User: How does a binder cover an oily patch of leucines, methionine and tryptophan when acidic side chains lie right beside it? That is the problem facing a 65-residue minibinder on a YgiT-type zinc finger domain-containing protein from Paenibacillaceae.

Target: MTITCTCGSVMRLSLRTLIYSSKVEINNVPIYTCESCHRSEVFSAVKGDLTSLIEHIADSQDEPSKIRFDECNELAFLLMKASDQELLHESLMNIIEERINELLDMLLLAKSLNDPAWVEELRGRLRQISDHYVISGTLGRDH

Starting binder: NIPTMSDAQIEAVAEEFNLDEEAVRILKRYQGNEDFMRPFYERLVKLNGGDAEKVIELLEAAEAQ

Predicted starting complex, target first:
Amino acid sequence: MTITCTCGSVMRLSLRTLIYSSKVEINNVPIYTCESCHRSEVFSAVKGDLTSLIEHIADSQDEPSKIRFDECNELAFLLMKASDQELLHESLMNIIEERINELLDMLLLAKSLNDPAWVEELRGRLRQISDHYVISGTLGRDH
Amino acid sequence: NIPTMSDAQIEAVAEEFNLDEEAVRILKRYQGNEDFMRPFYERLVKLNGGDAEKVIELLEAAEAQ
Repeated sequence: MTITCTCGSVMRLSLRTLIYSSKVEINNVPIYTCESCHRSEVFSAVKGDLTSLIEHIADSQDEPSKIRFDECNELAFLLMKASDQELLHESLMNIIEERINELLDMLLLAKSLNDPAWVEELRGRLRQISDHYVISGTLGRDH
Repeated sequence: NIPTMSDAQIEAVAEEFNLDEEAVRILKRYQGNEDFMRPFYERLVKLNGGDAEKVIELLEAAEAQ
């Protein structure tokens, strides 16, 4: 999970907390940070969802003081789980497979509830996983 | 902080929201899994117009049985 900084050093992907407007903590945001010059940039694959979240917070008068970004972006969720599971030595592919199975079971539950808005949301979350792993391989892989 | 639902509480939710038998089996499987149960609770509250008290009352009534 690394890329090269404009300064030539390695940038490392980690989960960071962003503070918006000195009031709202946004947790588990995937951010590249340069090990040498400390430049940072948001992981490009999640930038759209982060921008949308910030726009929602700006338009709302009743936002909580802490928001989990991993609850609205599946790449952030998987990165959070991969970080936690390193202590348990579980493979990234097992984490992804387990999450896909969880989302598919949620989809069955949403259909049983007759909740089409939740069905659509869950399909979008499954697409985030499929598009990223099929196209880029950015989250890496396990054997 | 998502509480674990007993079998009686799951059946009460299933009756209230017209869940099928597969949905009931899924709910039983995922007790204790916060990443699954939290979104489910949030949807139940949303389906009741944001009224979390109605969901809590349903669960409390079922537990008293």

Advisor: It has to bury nonpolar surface while leaving the charges access to water or polar partners. Every structure here is computed, and every binding outcome is a prediction drawn from the modelled interface, not a measurement. Each trial makes swaps in the template, meaning the best binder so far.

User: Binder Asn33 hydrogen-bonds to target Glu102, and Pro39 grazes target Met106 and Trp118. Could p.Asn33Asp with p.Pro39His weaken the interaction?

Advisor: Unlikely; predicted binding stays similar, and the template stands. Asp33 puts a negative charge near Glu102, while His39 only brushes Met106. The contacts don't explain why the like charges are tolerated.

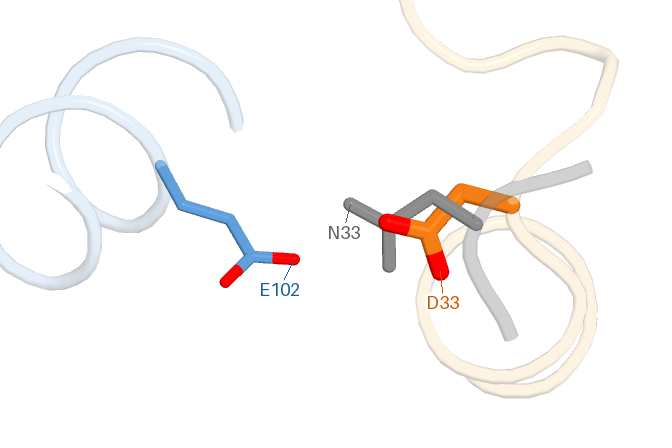
The p.Asn33Asp swap beside target Glu102, with the old side chain gray, the new one orange and target residues blue. Only one of the repeated predictions is pictured each time, with dashes for its possible hydrogen bonds; some don't hold up in repeat predictions, and the text doesn't count them.

User: Binder Leu19, in a loop, rests on target Ser112 and Leu113; Phe40, in helix 3, covers target Leu109, Leu113 and Trp118. Does p.Leu19Gly with p.Phe40Leu retain, exceed or fall short of the template's binding?

Advisor: It is predicted to retain it, so neither swap is adopted. Gly19 makes no lasting contact and Leu40 reaches only Leu109. Binder Phe17 now also meets Leu109, perhaps compensating.

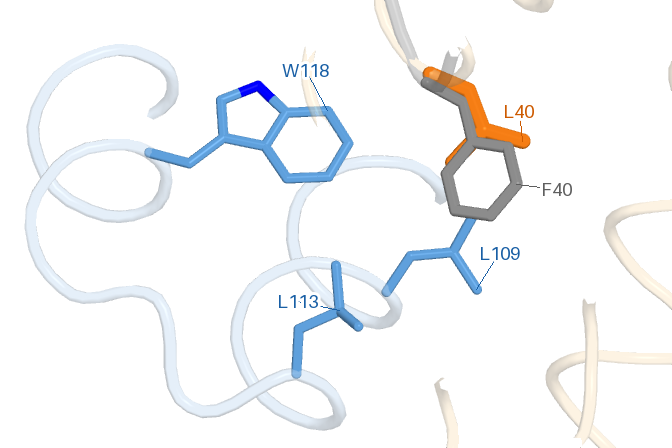
The p.Phe40Leu swap with target Leu109, Leu113 and Trp118.

User: The backbone of binder loop residue Asp20 hydrogen-bonds to target Ser112. Would you keep p.Asp20His or drop it?

Advisor: Either way; modelled binding hardly shifts, and Asp20 stays. Histidine makes the same bond, presumably because it needs only the backbone.

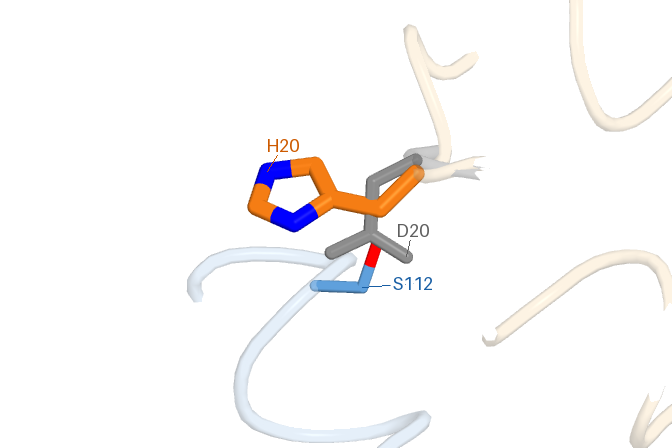
The p.Asp20His swap beside target Ser112.

User: Ile26, in binder helix 2, lies against target Asp105 and Leu108. Is p.Ile26Leu an improvement?

Advisor: No; expected binding is neither better nor worse, so Ile26 remains. Leucine touches the same pair, suggesting that either shape fits.

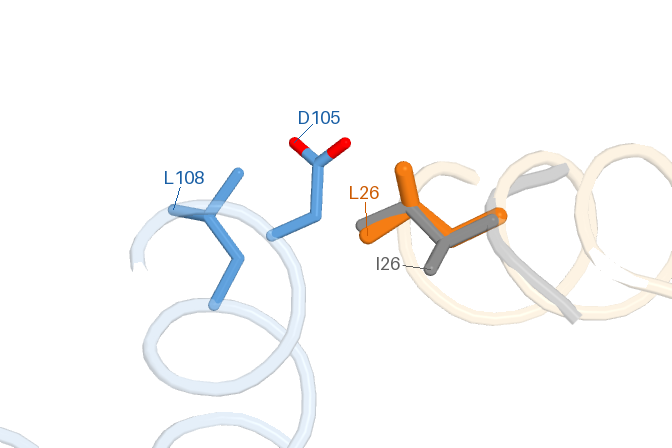
The p.Ile26Leu swap with target Asp105 and Leu108.

User: Binder Ala23, in helix 2, skims target Leu109 and Ser112, while Phe40 covers target Leu109, Leu113 and Trp118. Are p.Ala23Gly and p.Phe40Trp likely to reinforce the interaction?

Advisor: Yes, it is predicted to be reinforced, and both enter the template. Gly23 and Trp40 keep their predecessors' partners, and binder Asp20 gains another hydrogen bond to Ser112. The larger ring may cover the oily patch more fully, but neither swap can be credited alone.

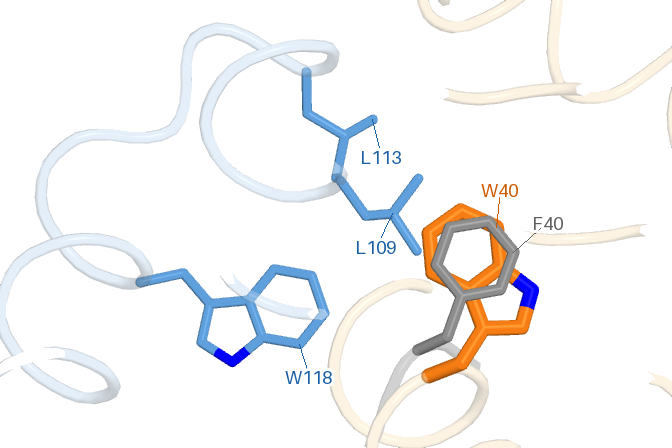
The p.Phe40Trp swap with target Leu109, Leu113 and Trp118.

User: Arg43, in binder helix 3, forms a salt bridge with target Asp115 and leans on Trp118. Could p.Arg43Asn weaken the interaction?

Advisor: Unlikely; it is expected to stay similar, and Arg43 remains. Asparagine still meets Trp118 and hydrogen-bonds to Asp115, so a neutral polar partner may suffice.

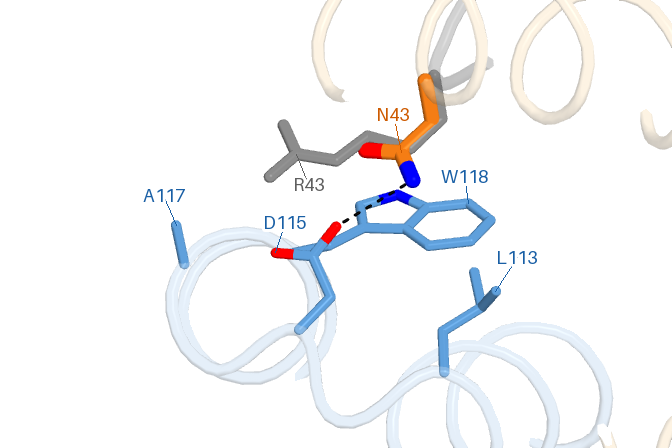
The p.Arg43Asn swap near target Asp115 and Trp118.

User: Binder Asn33 hydrogen-bonds to target Glu102. Determine whether p.Asn33Asp alone retains, exceeds or falls short of this template's binding.

Advisor: It falls short in the prediction. The hydrogen bond gives way to neighbouring negative charges, which probably repel. The same swap was tolerated alongside p.Pro39His on the earlier template, so its cost seems to depend on context.

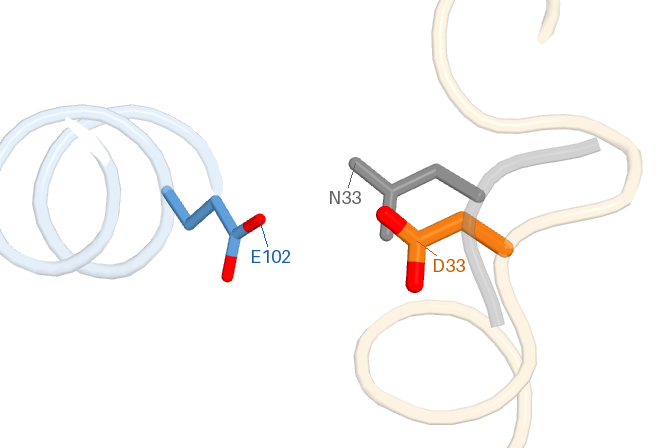
The p.Asn33Asp swap facing target Glu102.

User: Binder Glu22 grazes target Leu108, and Phe36, in helix 3, spans target Asp105, Met106 and Leu109. Would you keep p.Glu22Asp with p.Phe36Ile?

Advisor: Drop the pair; predicted binding suffers. Asp22 stays marginal, Ile36 meets only target Glu102 and Met106, and binder Asn33 loses its hydrogen bond. Isoleucine may lack the ring's reach, though the trial doesn't separate the swaps.

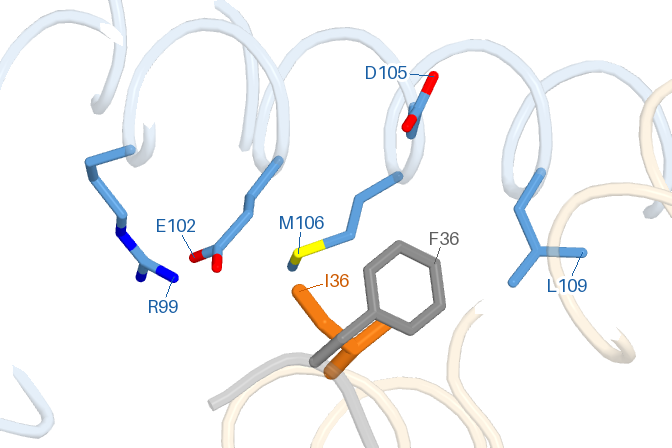
The p.Phe36Ile swap among target Glu102, Asp105, Met106 and Leu109.

User: In binder helix 2, Glu22 brushes target Leu108 and Arg29 forms a salt bridge with target Asp105. Does p.Glu22Ala with p.Arg29Leu improve binding?

Advisor: No; computed binding is about level, leaving the template unchanged. Ala22 has no stable contact and Leu29 scarcely reaches Asp105, which suggests the bridge is dispensable.

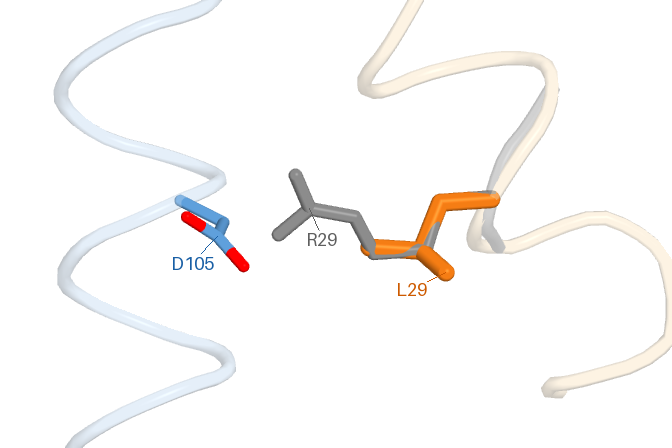
The p.Arg29Leu swap beside target Asp105.

User: Binder Leu19 now nestles against target Leu109, Ser112 and Leu113. Is p.Leu19Ile likely to reinforce the interaction?

Advisor: No, it is predicted to undermine it. Ile19 keeps both leucines but loses Ser112, and binder Trp40 comes off Leu113. Branching nearer the backbone may disturb the local fit, whereas glycine, tolerated earlier with p.Phe40Leu, has no side chain to accommodate.

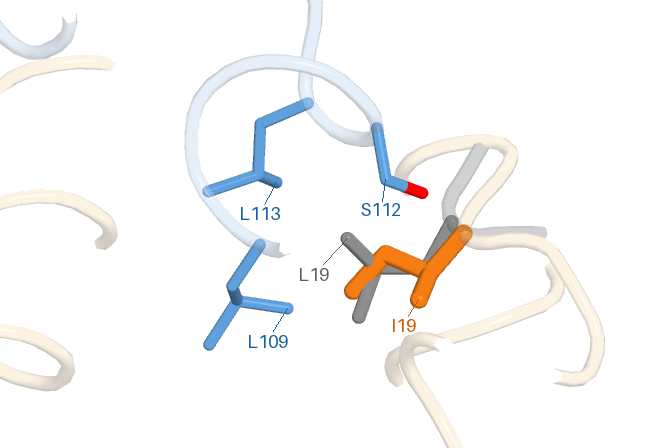
The p.Leu19Ile swap with target Leu109, Ser112 and Leu113.

User: Binder loop residue Asn18 skims target Ser112, and Pro39, in helix 3, now sits on target Met106. Could p.Asn18Phe with p.Pro39Trp weaken the interaction?

Advisor: Yes, the predicted loss is large. Phe18 remains peripheral, while Trp39 reaches target Leu103 as well as Met106. Binder Arg43 gains a salt bridge to target Glu121, but binder Asp35 leaves target Phe77. Added bulk may shift helix 3, although either swap could be responsible.

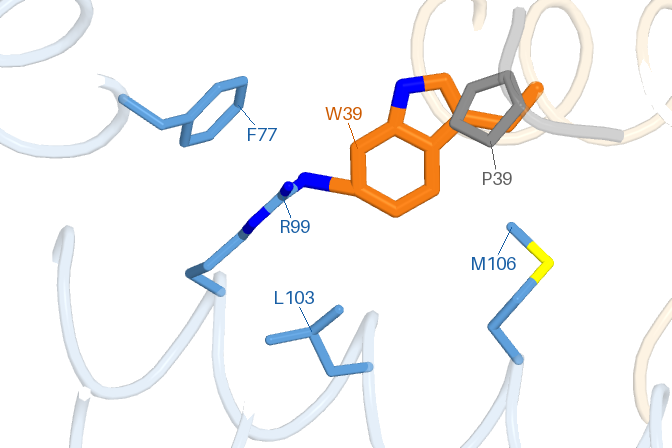
The p.Pro39Trp swap near target Phe77, Leu103 and Met106.

User: Binder Phe17, in helix 1, touches target Leu113. Binder Asp35, in helix 3, lies on target Phe77 and pairs with Lys81, close to Glu102. Does p.Phe17Trp with p.Asp35Lys retain, exceed or fall short of the template's binding?

Advisor: It is predicted to fall far short. Trp17 hardly reaches Leu113, and Lys35 only grazes target Glu98, Glu102 and Met106. Binder Asn33 also loses its hydrogen bond. Charge reversal probably breaks the pairing with Lys81, but poorer packing at position 17 may contribute to the decline.

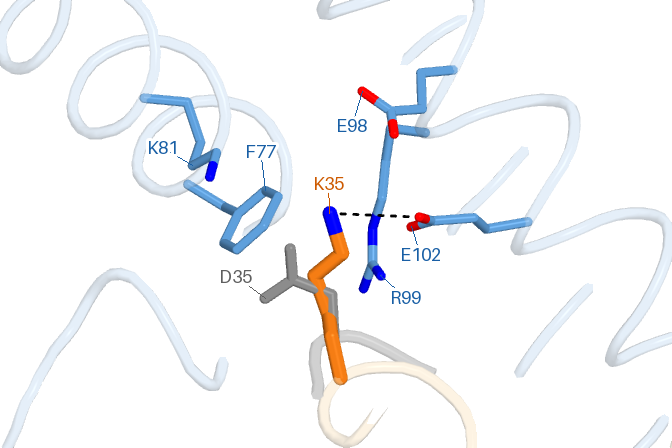
The p.Asp35Lys swap near target Phe77, Lys81, Glu98 and Glu102.

User: Tyr30, in binder helix 2, rests against target Glu102 and Asp105, hydrogen-bonding to the latter. Would you keep p.Tyr30Phe?

Advisor: Drop it; modelled binding suffers. The ring still meets Asp105, but the hydrogen bond and the Glu102 contact disappear. The hydroxyl is probably what suits tyrosine to this acidic edge.

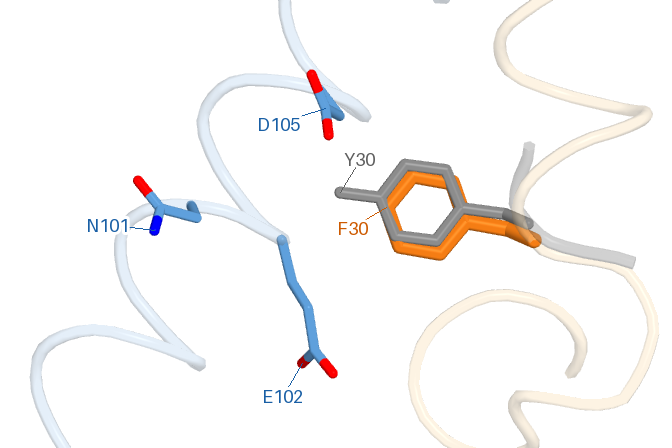
The p.Tyr30Phe swap beside target Glu102 and Asp105.

User: Binder Asp35 engages target Phe77 and Lys81, and Arg43 engages target Asp115 and Trp118. Is p.Asp35Glu with p.Arg43Asn an improvement?

Advisor: No, a predicted regression. Glu35 keeps both partners, while Asn43 keeps only Trp118. Since p.Arg43Asn alone was neutral, the longer acid or the combination is the likely cause.

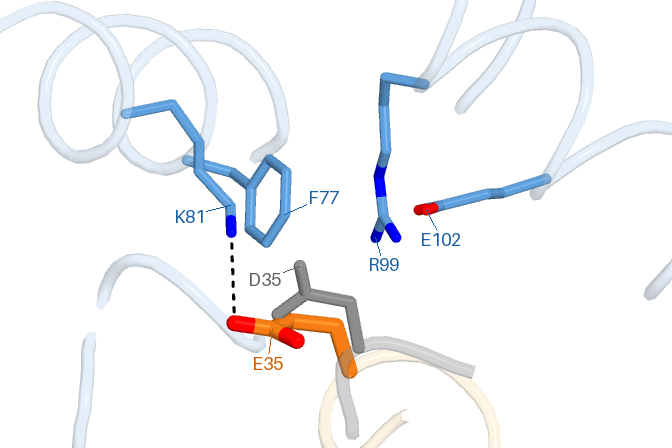
The p.Asp35Glu swap near target Phe77 and Lys81.

User: Binder Leu19 contacts target Leu109, Ser112 and Leu113. Is p.Leu19Glu likely to reinforce the interaction?

Advisor: No, it is expected to undermine it. Glu19 keeps Leu113 and hydrogen-bonds to Ser112, but binder Asp20 loses both bonds to that serine, and binder Phe17 leaves Leu113. A carboxylate probably sits poorly beside leucines and competes for the serine.

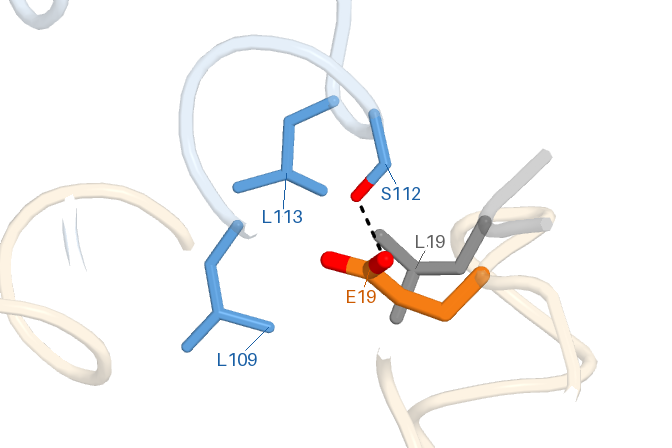
The p.Leu19Glu swap with target Leu109, Ser112 and Leu113.

User: Arg38, in binder helix 3, lies near another positive charge, target Arg68. Could p.Arg38Gly weaken the interaction?

Advisor: Unlikely; computed binding stays similar, and Arg38 remains. Glycine makes no persistent contact, so any repulsion it removes may be minor, or offset by a floppier helix.

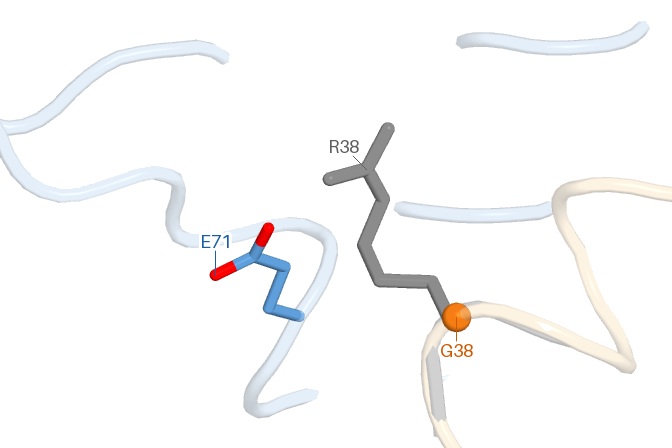
The p.Arg38Gly swap near target Glu71.

User: Glu42, in the same binder helix, sits near negatively charged target Glu71. Determine whether p.Glu42Arg retains, exceeds or falls short of the template's binding.

Advisor: It is predicted to exceed it, and joins the template. Arg42 forms a salt bridge with Glu71, probably turning repulsion into attraction.

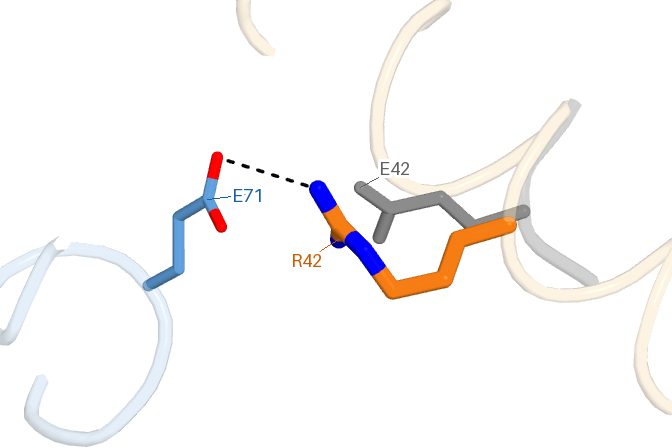
The p.Glu42Arg swap beside target Glu71.

User: Which design is best overall?

Advisor: The one carrying p.Ala23Gly, p.Phe40Trp and p.Glu42Arg. It is predicted to bind better than the starting design, and its interface is modelled with confidence.

Final binder: NIPTMSDAQIEAVAEEFNLDEEGVRILKRYQGNEDFMRPWYRRLVKLNGGDAEKVIELLEAAEAQ

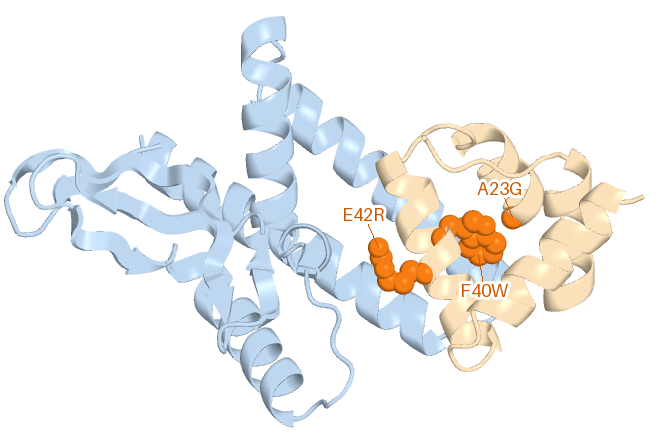
The final complex, with the target pale blue, the binder pale orange and the changed side chains as orange spheres.

User: What does this target want from a binder?

Advisor: The predictions favor nonpolar cover for target Met106, Leu109, Leu113 and Trp118, supplied by binder Phe17, Leu19, Phe36, Pro39 and Trp40, the last introduced together with Gly23. Around that patch they favor matched polar groups: binder Tyr30's hydroxyl for target Asp105, neutral Asn33 for target Glu102, short, acidic Asp35 for target Lys81, and positive Arg42 for target Glu71. Binder positions 20, 22, 26, 29, 38 and 43 appear more forgiving.

They disfavor isoleucine or glutamate at binder position 19, losing the hydroxyl at 30 and, on the Trp40 template, an acid at 33. Paired swaps also argue, less conclusively, against bulkier residues at 17, 18 and 39, lysine or a longer acid at 35, and giving up the ring at 36.